Comparing minibinder variants against a Flavobacteriales transcription elongation factor

The target is a transcription elongation factor from Flavobacteriales, or possibly one domain of it. Its site combines a helical surface of hydrophobic and charged side chains with a patch built largely from loops.

Target sequence: MKRAEILLKIIEEQKKVIESLQQSVNQYKTESDMDEESTHDPEDFSHQTEAKDMQLRFEKTIKTAEQNLRFLENEKERSHEKIENGCLIETDKNFLFVGISVPIFKIEDKEVISFSEEAPVFENIRGKKVGEQVKIRDVSFVIQSFS

The starting minibinder, 72 residues long: QSPLEEYVNSRRRGKIRNFELFRDVSEEYLRKIPPEDISEEERREIEELIRSEDEERGYEVVERHLERLRRR

Backbone model:
Amino acid sequence: MKRAEILLKIIEEQKKVIESLQQSVNQYKTESDMDEESTHDPEDFSHQTEAKDMQLRFEKTIKTAEQNLRFLENEKERSHEKIENGCLIETDKNFLFVGISVPIFKIEDKEVISFSEEAPVFENIRGKKVGEQVKIRDVSFVIQSFS
Amino acid sequence: QSPLEEYVNSRRRGKIRNFELFRDVSEEYLRKIPPEDISEEERREIEELIRSEDEERGYEVVERHLERLRRR
């Protein structure tokens, strides 16, 4: 119930990211091509190189975002009884989602904070059970449920 | 302008918000910035926000840092 609502919101945010990255790629491609054709100035060449670098970074990020979207779509059919990839953790103060990082948003006055398994916060919480405290940025929370 | 500056400009215009990209460009920036252009407090704050995967606060801190440098 809360898991389904939260996952749908995370999926919406991920789709927005993909759309925004595509638009940015198109804009950087236009800027890079125009600058290369119209300039011989070394400072302008450095700017063109930076635009091309950003284009390539956006393209790589799109591929990662698409993989993350597939992960989220598959998680709609799953549930979790422990802290692991894909788990939604409800605390007394917020929700924590393990798997990917999206912008913080709110569900029913609680923030949803998401992070990857590579984040140090995951190592700080792995193995904890309902009723135990977790600490993120000097703020402590009590785990209430997993889903 | 650096990849981080490009990210901040796109983010300010509402065109992008993505932690992985923010982390990538921020880590490169921190490796290259001269020590006199960033305080230890700024560096540590950005590093902690990257570690915690907090793009929103990281963007705010980085934007303020870049604006301070631009005004010098």

All structures and effects on binding here are computed, so they are presumably reasonable guesses, but none is a measurement. Each mutant is made from the baseline, the best design up to that point. Residues belong to the binder unless marked as the target's.

1. Loop residue Ile16 rests against target Leu21 and Phe58. What does shortening it with p.Ile16Val do? Result: predicted stability is about the same, and the baseline stays. Valine only grazes target Ser20 and Phe58, suggesting that isoleucine's extra carbon matters little here.

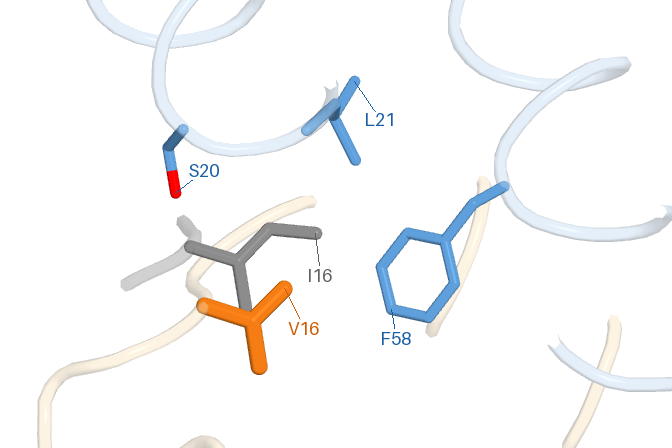
The p.Ile16Val change, with the old side chain gray, the new one orange, and target Ser20, Leu21 and Phe58 blue. Dashes in these pictures mark polar contacts in a single prediction; the description keeps to bonds found in a majority of the models.

2. Pro3, in helix 1, lies against target Met54 and Arg57, while Arg23, in helix 2, has no lasting target contact. How do p.Pro3Tyr and p.Arg23Lys fare together? Result: they are predicted to destabilize the complex and are dropped. No reliable pose emerges, so contacts cannot explain why.

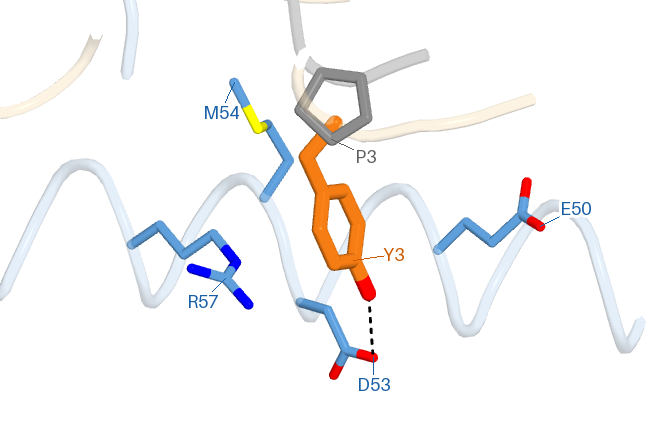
The p.Pro3Tyr change with target Glu50, Asp53, Met54 and Arg57.

3. Leu21, in helix 2, contacts target Phe58, and Arg51, in helix 3, contacts target Pro120. What follows from p.Leu21Asp with p.Arg51Leu? Result: strong destabilization is predicted, and the baseline stays. The binder cannot be placed with confidence. A carboxylate beside an aromatic ring may be costly, but neither change is tested alone.

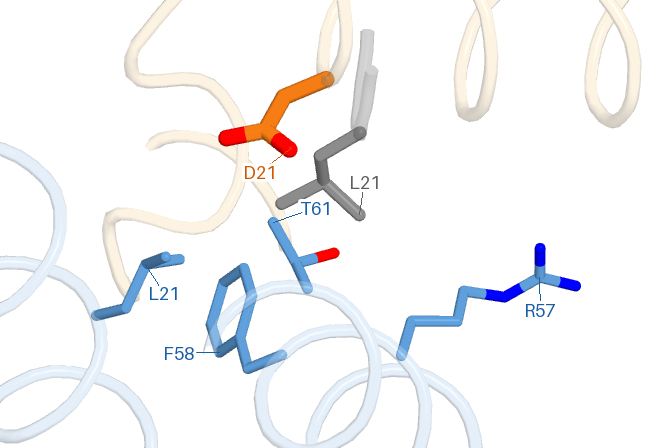
The p.Leu21Asp change, laid onto the earlier pose, with target Leu21, Arg57, Phe58 and Thr61.

4. Glu28, in helix 2, forms a salt bridge with target Arg57. Does p.Glu28Asp, the same charge on a shorter arm, matter? Result: it is predicted to stabilize the complex greatly, and this mutant becomes the baseline. Aspartate keeps the bridge and also packs against the arginine. That closer fit may outweigh the contacts lost by loop residues Lys15, Ile16 and Arg17.

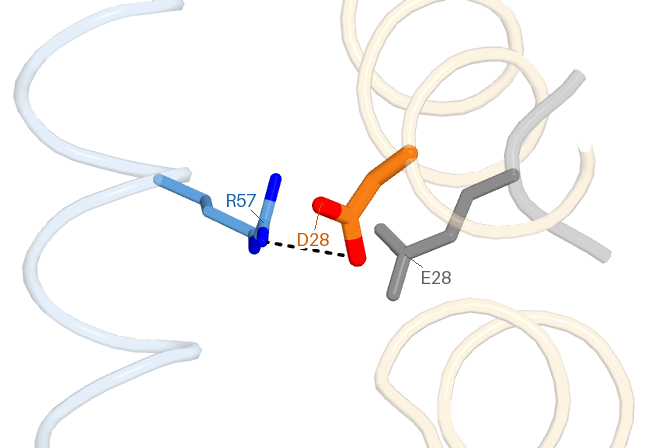
The p.Glu28Asp change with target Arg57.

5. Glu6, in helix 1, hydrogen-bonds to target Tyr28 and lies against it and target Met54; loop residue Asn18 contacts target Leu21. What about p.Glu6His with p.Asn18Ser? Result: the pair is predicted to stabilize the complex, and both are carried forward. His6 hydrogen-bonds to target Tyr28 and Glu50, while Ser18 only brushes the target. Replacing an acid near target Glu50 with a hydrogen-bond donor plausibly helps, though the credit cannot be divided.

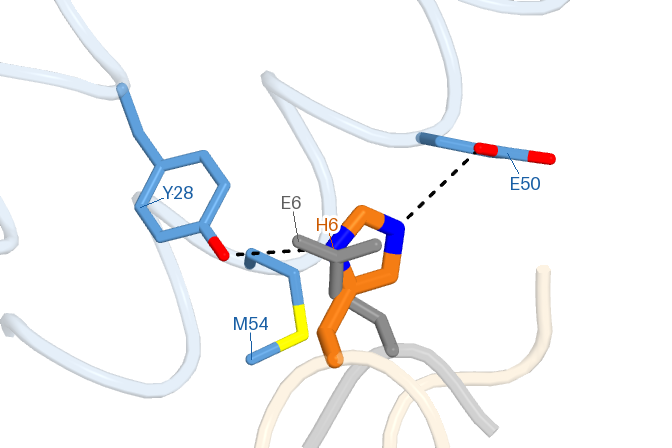
The p.Glu6His change with target Tyr28, Glu50 and Met54.

6. Ile16 contacts target Leu21 and Phe58, and Asp28 pairs with target Arg57. What happens with p.Ile16Val and p.Asp28Glu? Result: they are predicted to destabilize the complex sharply, and neither is kept. Val16 still reaches target Phe58; Glu28 keeps its bridge but loses the packing, and Asp24 loses a bridge to target Lys60. Mutants 1 and 4 point to the longer acid as the likely cause.

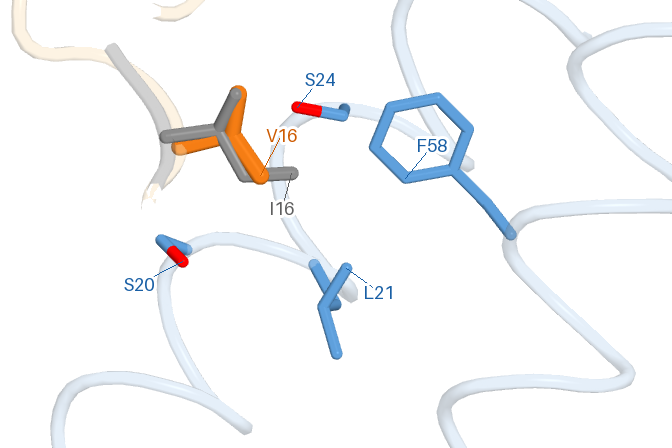
The p.Ile16Val change with target Ser20, Leu21, Ser24 and Phe58.

7. The backbone of N-terminal Gln1 hydrogen-bonds to target Glu50, and Pro3 sits on target Met54 and Arg57. How does the complex respond to p.Gln1Pro with p.Pro3Tyr? Result: a large destabilization is predicted, so the baseline stands. Pro1 loses the backbone bond, although Tyr3 adds a hydrogen bond to target Asp53. Both Tyr3 mutants fare poorly, hinting that bulk is unwelcome, but each carries another change.

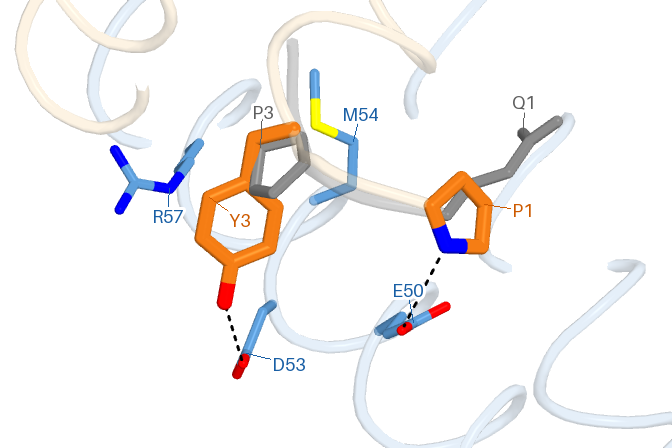
The p.Pro3Tyr and p.Gln1Pro changes with target Glu50, Asp53, Met54 and Arg57.

8. In helix 2, Phe19 grazes target Ser101, and Asp24 forms salt bridges with target Arg57 and Lys60. What do p.Phe19Gln and p.Asp24Trp bring? Result: they are predicted to destabilize the complex severely and are discarded. The pose is too uncertain to read. Tryptophan cannot form salt bridges, a plausible cost, though losing the Phe19 ring may also count.

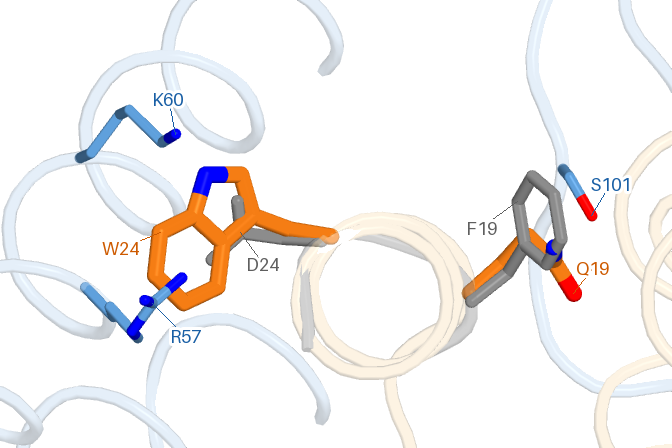
The p.Asp24Trp and p.Phe19Gln changes, laid onto the earlier pose, with target Arg57, Lys60 and Ser101.

9. His6 hydrogen-bonds to target Tyr28 and Glu50, and Phe19 lightly touches target Ser101. Where do p.His6Tyr and p.Phe19Asn lead? Result: to strong predicted destabilization, leaving the baseline in place. Tyr6 lies against target Tyr28 and Phe58 without histidine's hydrogen bonds. Asn19 gains a hydrogen bond to target Ser101, apparently too little to offset what the pair gives up.

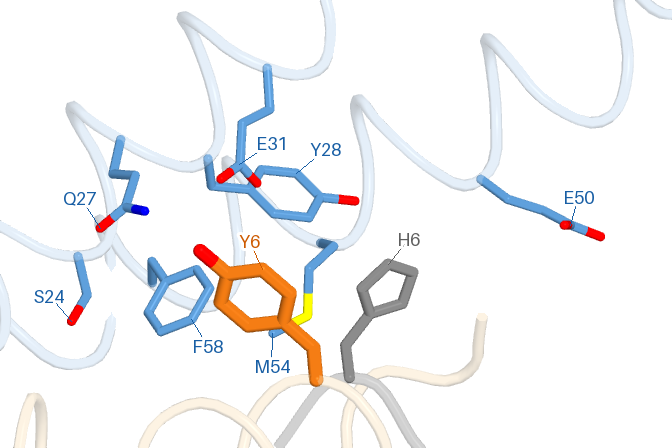
The p.His6Tyr change with target residues including Tyr28, Glu50, Met54 and Phe58.

10. Ser52, in helix 3, just reaches target Pro120. What does adding a charge through p.Ser52Asp do? Result: predicted stability is essentially unchanged, and the baseline stays. Asp52 only skims target Pro120 and Arg137, forming no salt bridge, which may be why the charge adds little.

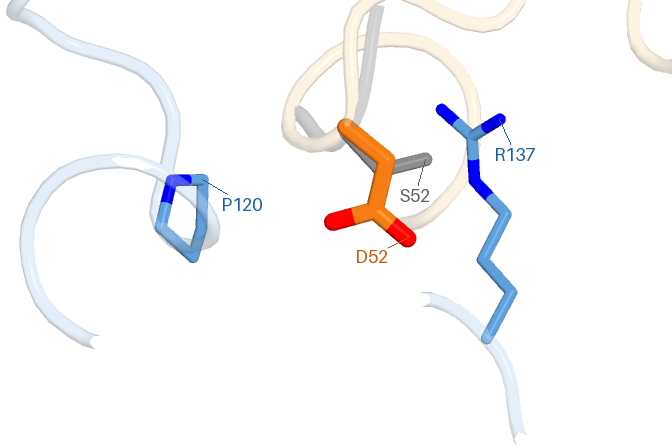
The p.Ser52Asp change with target Pro120 and Arg137.

11. Pro3 contacts target Met54 and Arg57, and Asp24 pairs with target Arg57 and Lys60. What if p.Pro3Asp and p.Asp24Gln move the acid to helix 1? Result: this is predicted to destabilize the complex greatly and is not kept. The binder takes a different pose, with Asp3 bridging to target Arg57 and Gln24 against target Leu21 and Thr61. An acid's location seems to matter, though losing proline could also contribute.

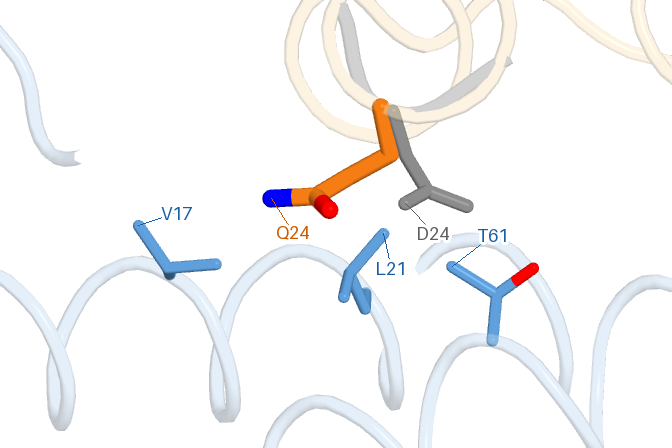
The p.Asp24Gln change, with the old binder laid onto the new pose, beside target Val17, Leu21 and Thr61.

12. In the loops, Lys15 brushes target Ser20 and Ser24, while Glu53 hydrogen-bonds to the backbone and side chain of target Ser116. How do p.Lys15His and p.Glu53Thr fare? Result: the model predicts strong destabilization, and both are dropped. His15 remains peripheral, and Thr53 lies against target Ile113 and Phe115. Threonine probably lacks the reach and carboxylate for the old hydrogen bonds, though its effect is not isolated.

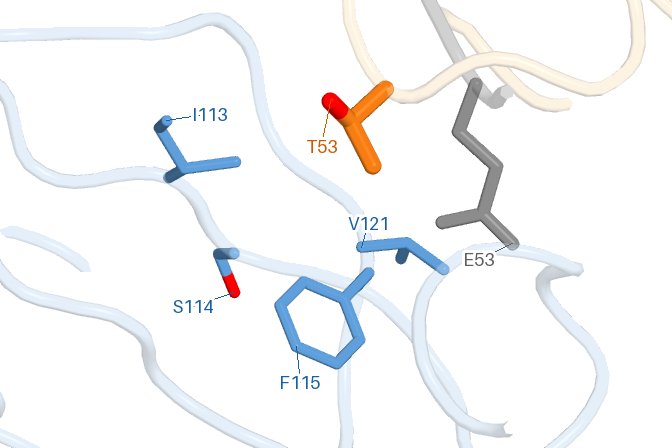
The p.Glu53Thr change, with the old binder laid onto the new pose, beside target Ile113, Ser114, Phe115 and Val121.

13. Ser10, in helix 1, grazes target Tyr28, as Ser52 does target Pro120. What comes of p.Ser10Leu with p.Ser52Asp? Result: they are predicted to stabilize the complex, and both enter the baseline. Leu10 packs against target Tyr28 and Phe58, and the Asp52 backbone hydrogen-bonds to target Arg137. Since Asp52 alone is neutral, leucine covering the aromatic patch is the likelier source of the gain.

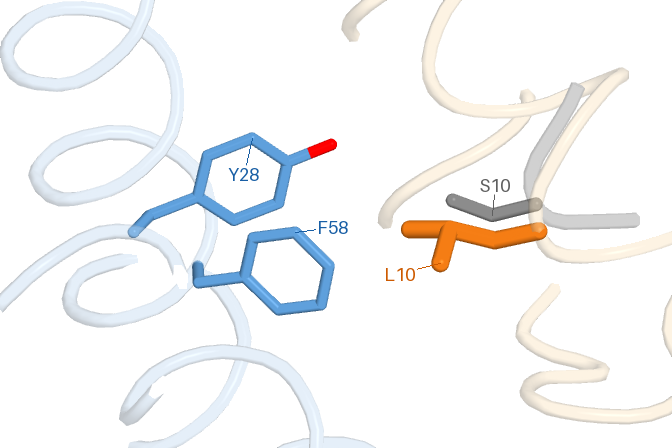
The p.Ser10Leu change with target Tyr28 and Phe58.

14. Phe19 now rests against target Ser101. What does the added hydroxyl of p.Phe19Tyr do? Result: it is predicted to destabilize the complex greatly, so phenylalanine stays. Tyr19 finds no steady partner and the pose shifts, breaking the hydrogen bonds from Gln1 and His6 to target Glu50. Perhaps the original pose cannot accommodate the hydroxyl.

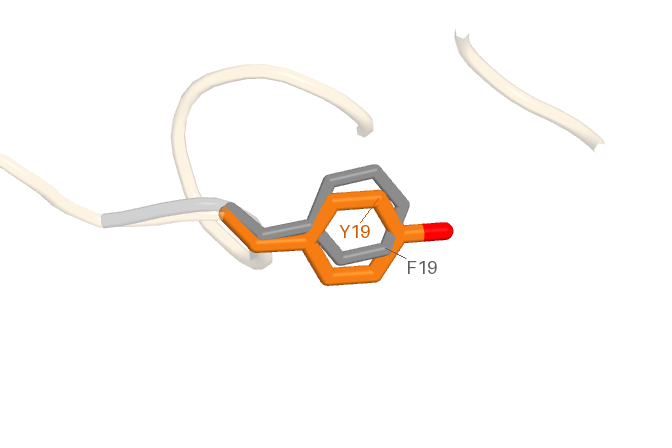
The p.Phe19Tyr change, with the old binder laid onto the new pose and no target residue near enough to draw.

15. Ile16 contacts target Ser20 and Phe58, and Glu53 hydrogen-bonds to target Ser116. What happens with p.Ile16Trp and p.Glu53Met? Result: a large destabilization is predicted, and neither is retained. Trp16 adds a hydrogen bond to target Ser24, but Met53 merely rests on target Glu118 and Ala119, and nearby Arg51 and Asp54 lose packing. As in mutant 12, losing glutamate's bonds is a likely but unproven cause.

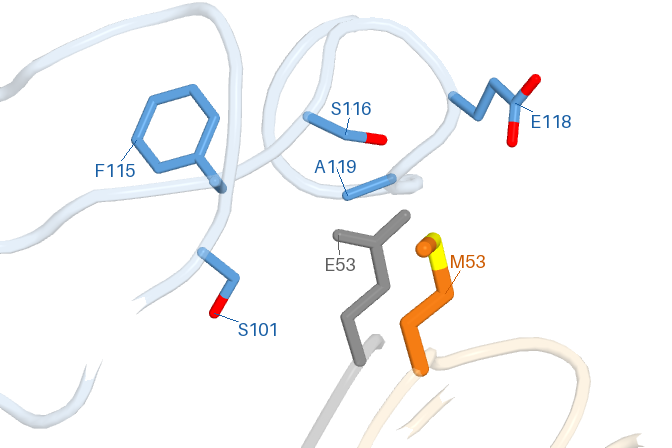
The p.Glu53Met change with target Ser101, Phe115, Ser116, Glu118 and Ala119.

16. Gln1 bonds through its backbone to target Glu50, and loop residue Asp54 forms a salt bridge with target Arg137. What is the effect of p.Gln1Asn with p.Asp54Gln? Result: predicted stability stays about level, and the baseline is kept. Asn1 preserves the backbone bond, and Gln54 touches the arginine without a bridge, suggesting that this charge pair contributes little.

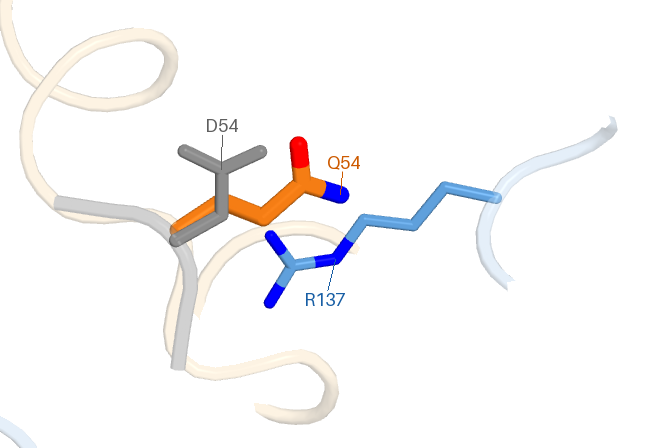
The p.Asp54Gln change with target Arg137.

The best design overall is mutant 13, carrying p.Glu6His, p.Ser10Leu, p.Asn18Ser, p.Glu28Asp and p.Ser52Asp. Its complex is predicted to be far more stable than the starting one, and its interface is modelled with confidence.

Final sequence: QSPLEHYVNLRRRGKIRSFELFRDVSEDYLRKIPPEDISEEERREIEELIRDEDEERGYEVVERHLERLRRR

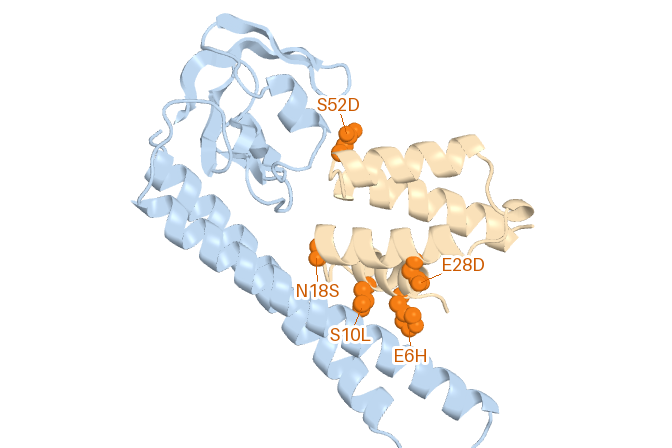
The final complex, with the target pale blue, the binder pale orange, and side chains that differ from the start as orange spheres.

On the target's helical surface, the predictions favor short acids at binder positions 24 and 28, facing target Arg57, with the clearest evidence for Asp28. They also favor hydrophobic cover for target Phe58 from Leu10, Ile16 and Leu21, and a histidine at position 6 that hydrogen-bonds to target Tyr28 and Glu50. At the loop patch, they favor Phe19 against target Ser101 and the long carboxylate of Glu53 at target Ser116. Positions 1 and 54 appear to tolerate similar polar residues.

The predictions argue against glutamate at position 28 and tyrosine at 19. Less certainly, because these changes come in pairs, they disfavor replacing Pro3, placing an acid at 21, or removing the acids at 24 and 53.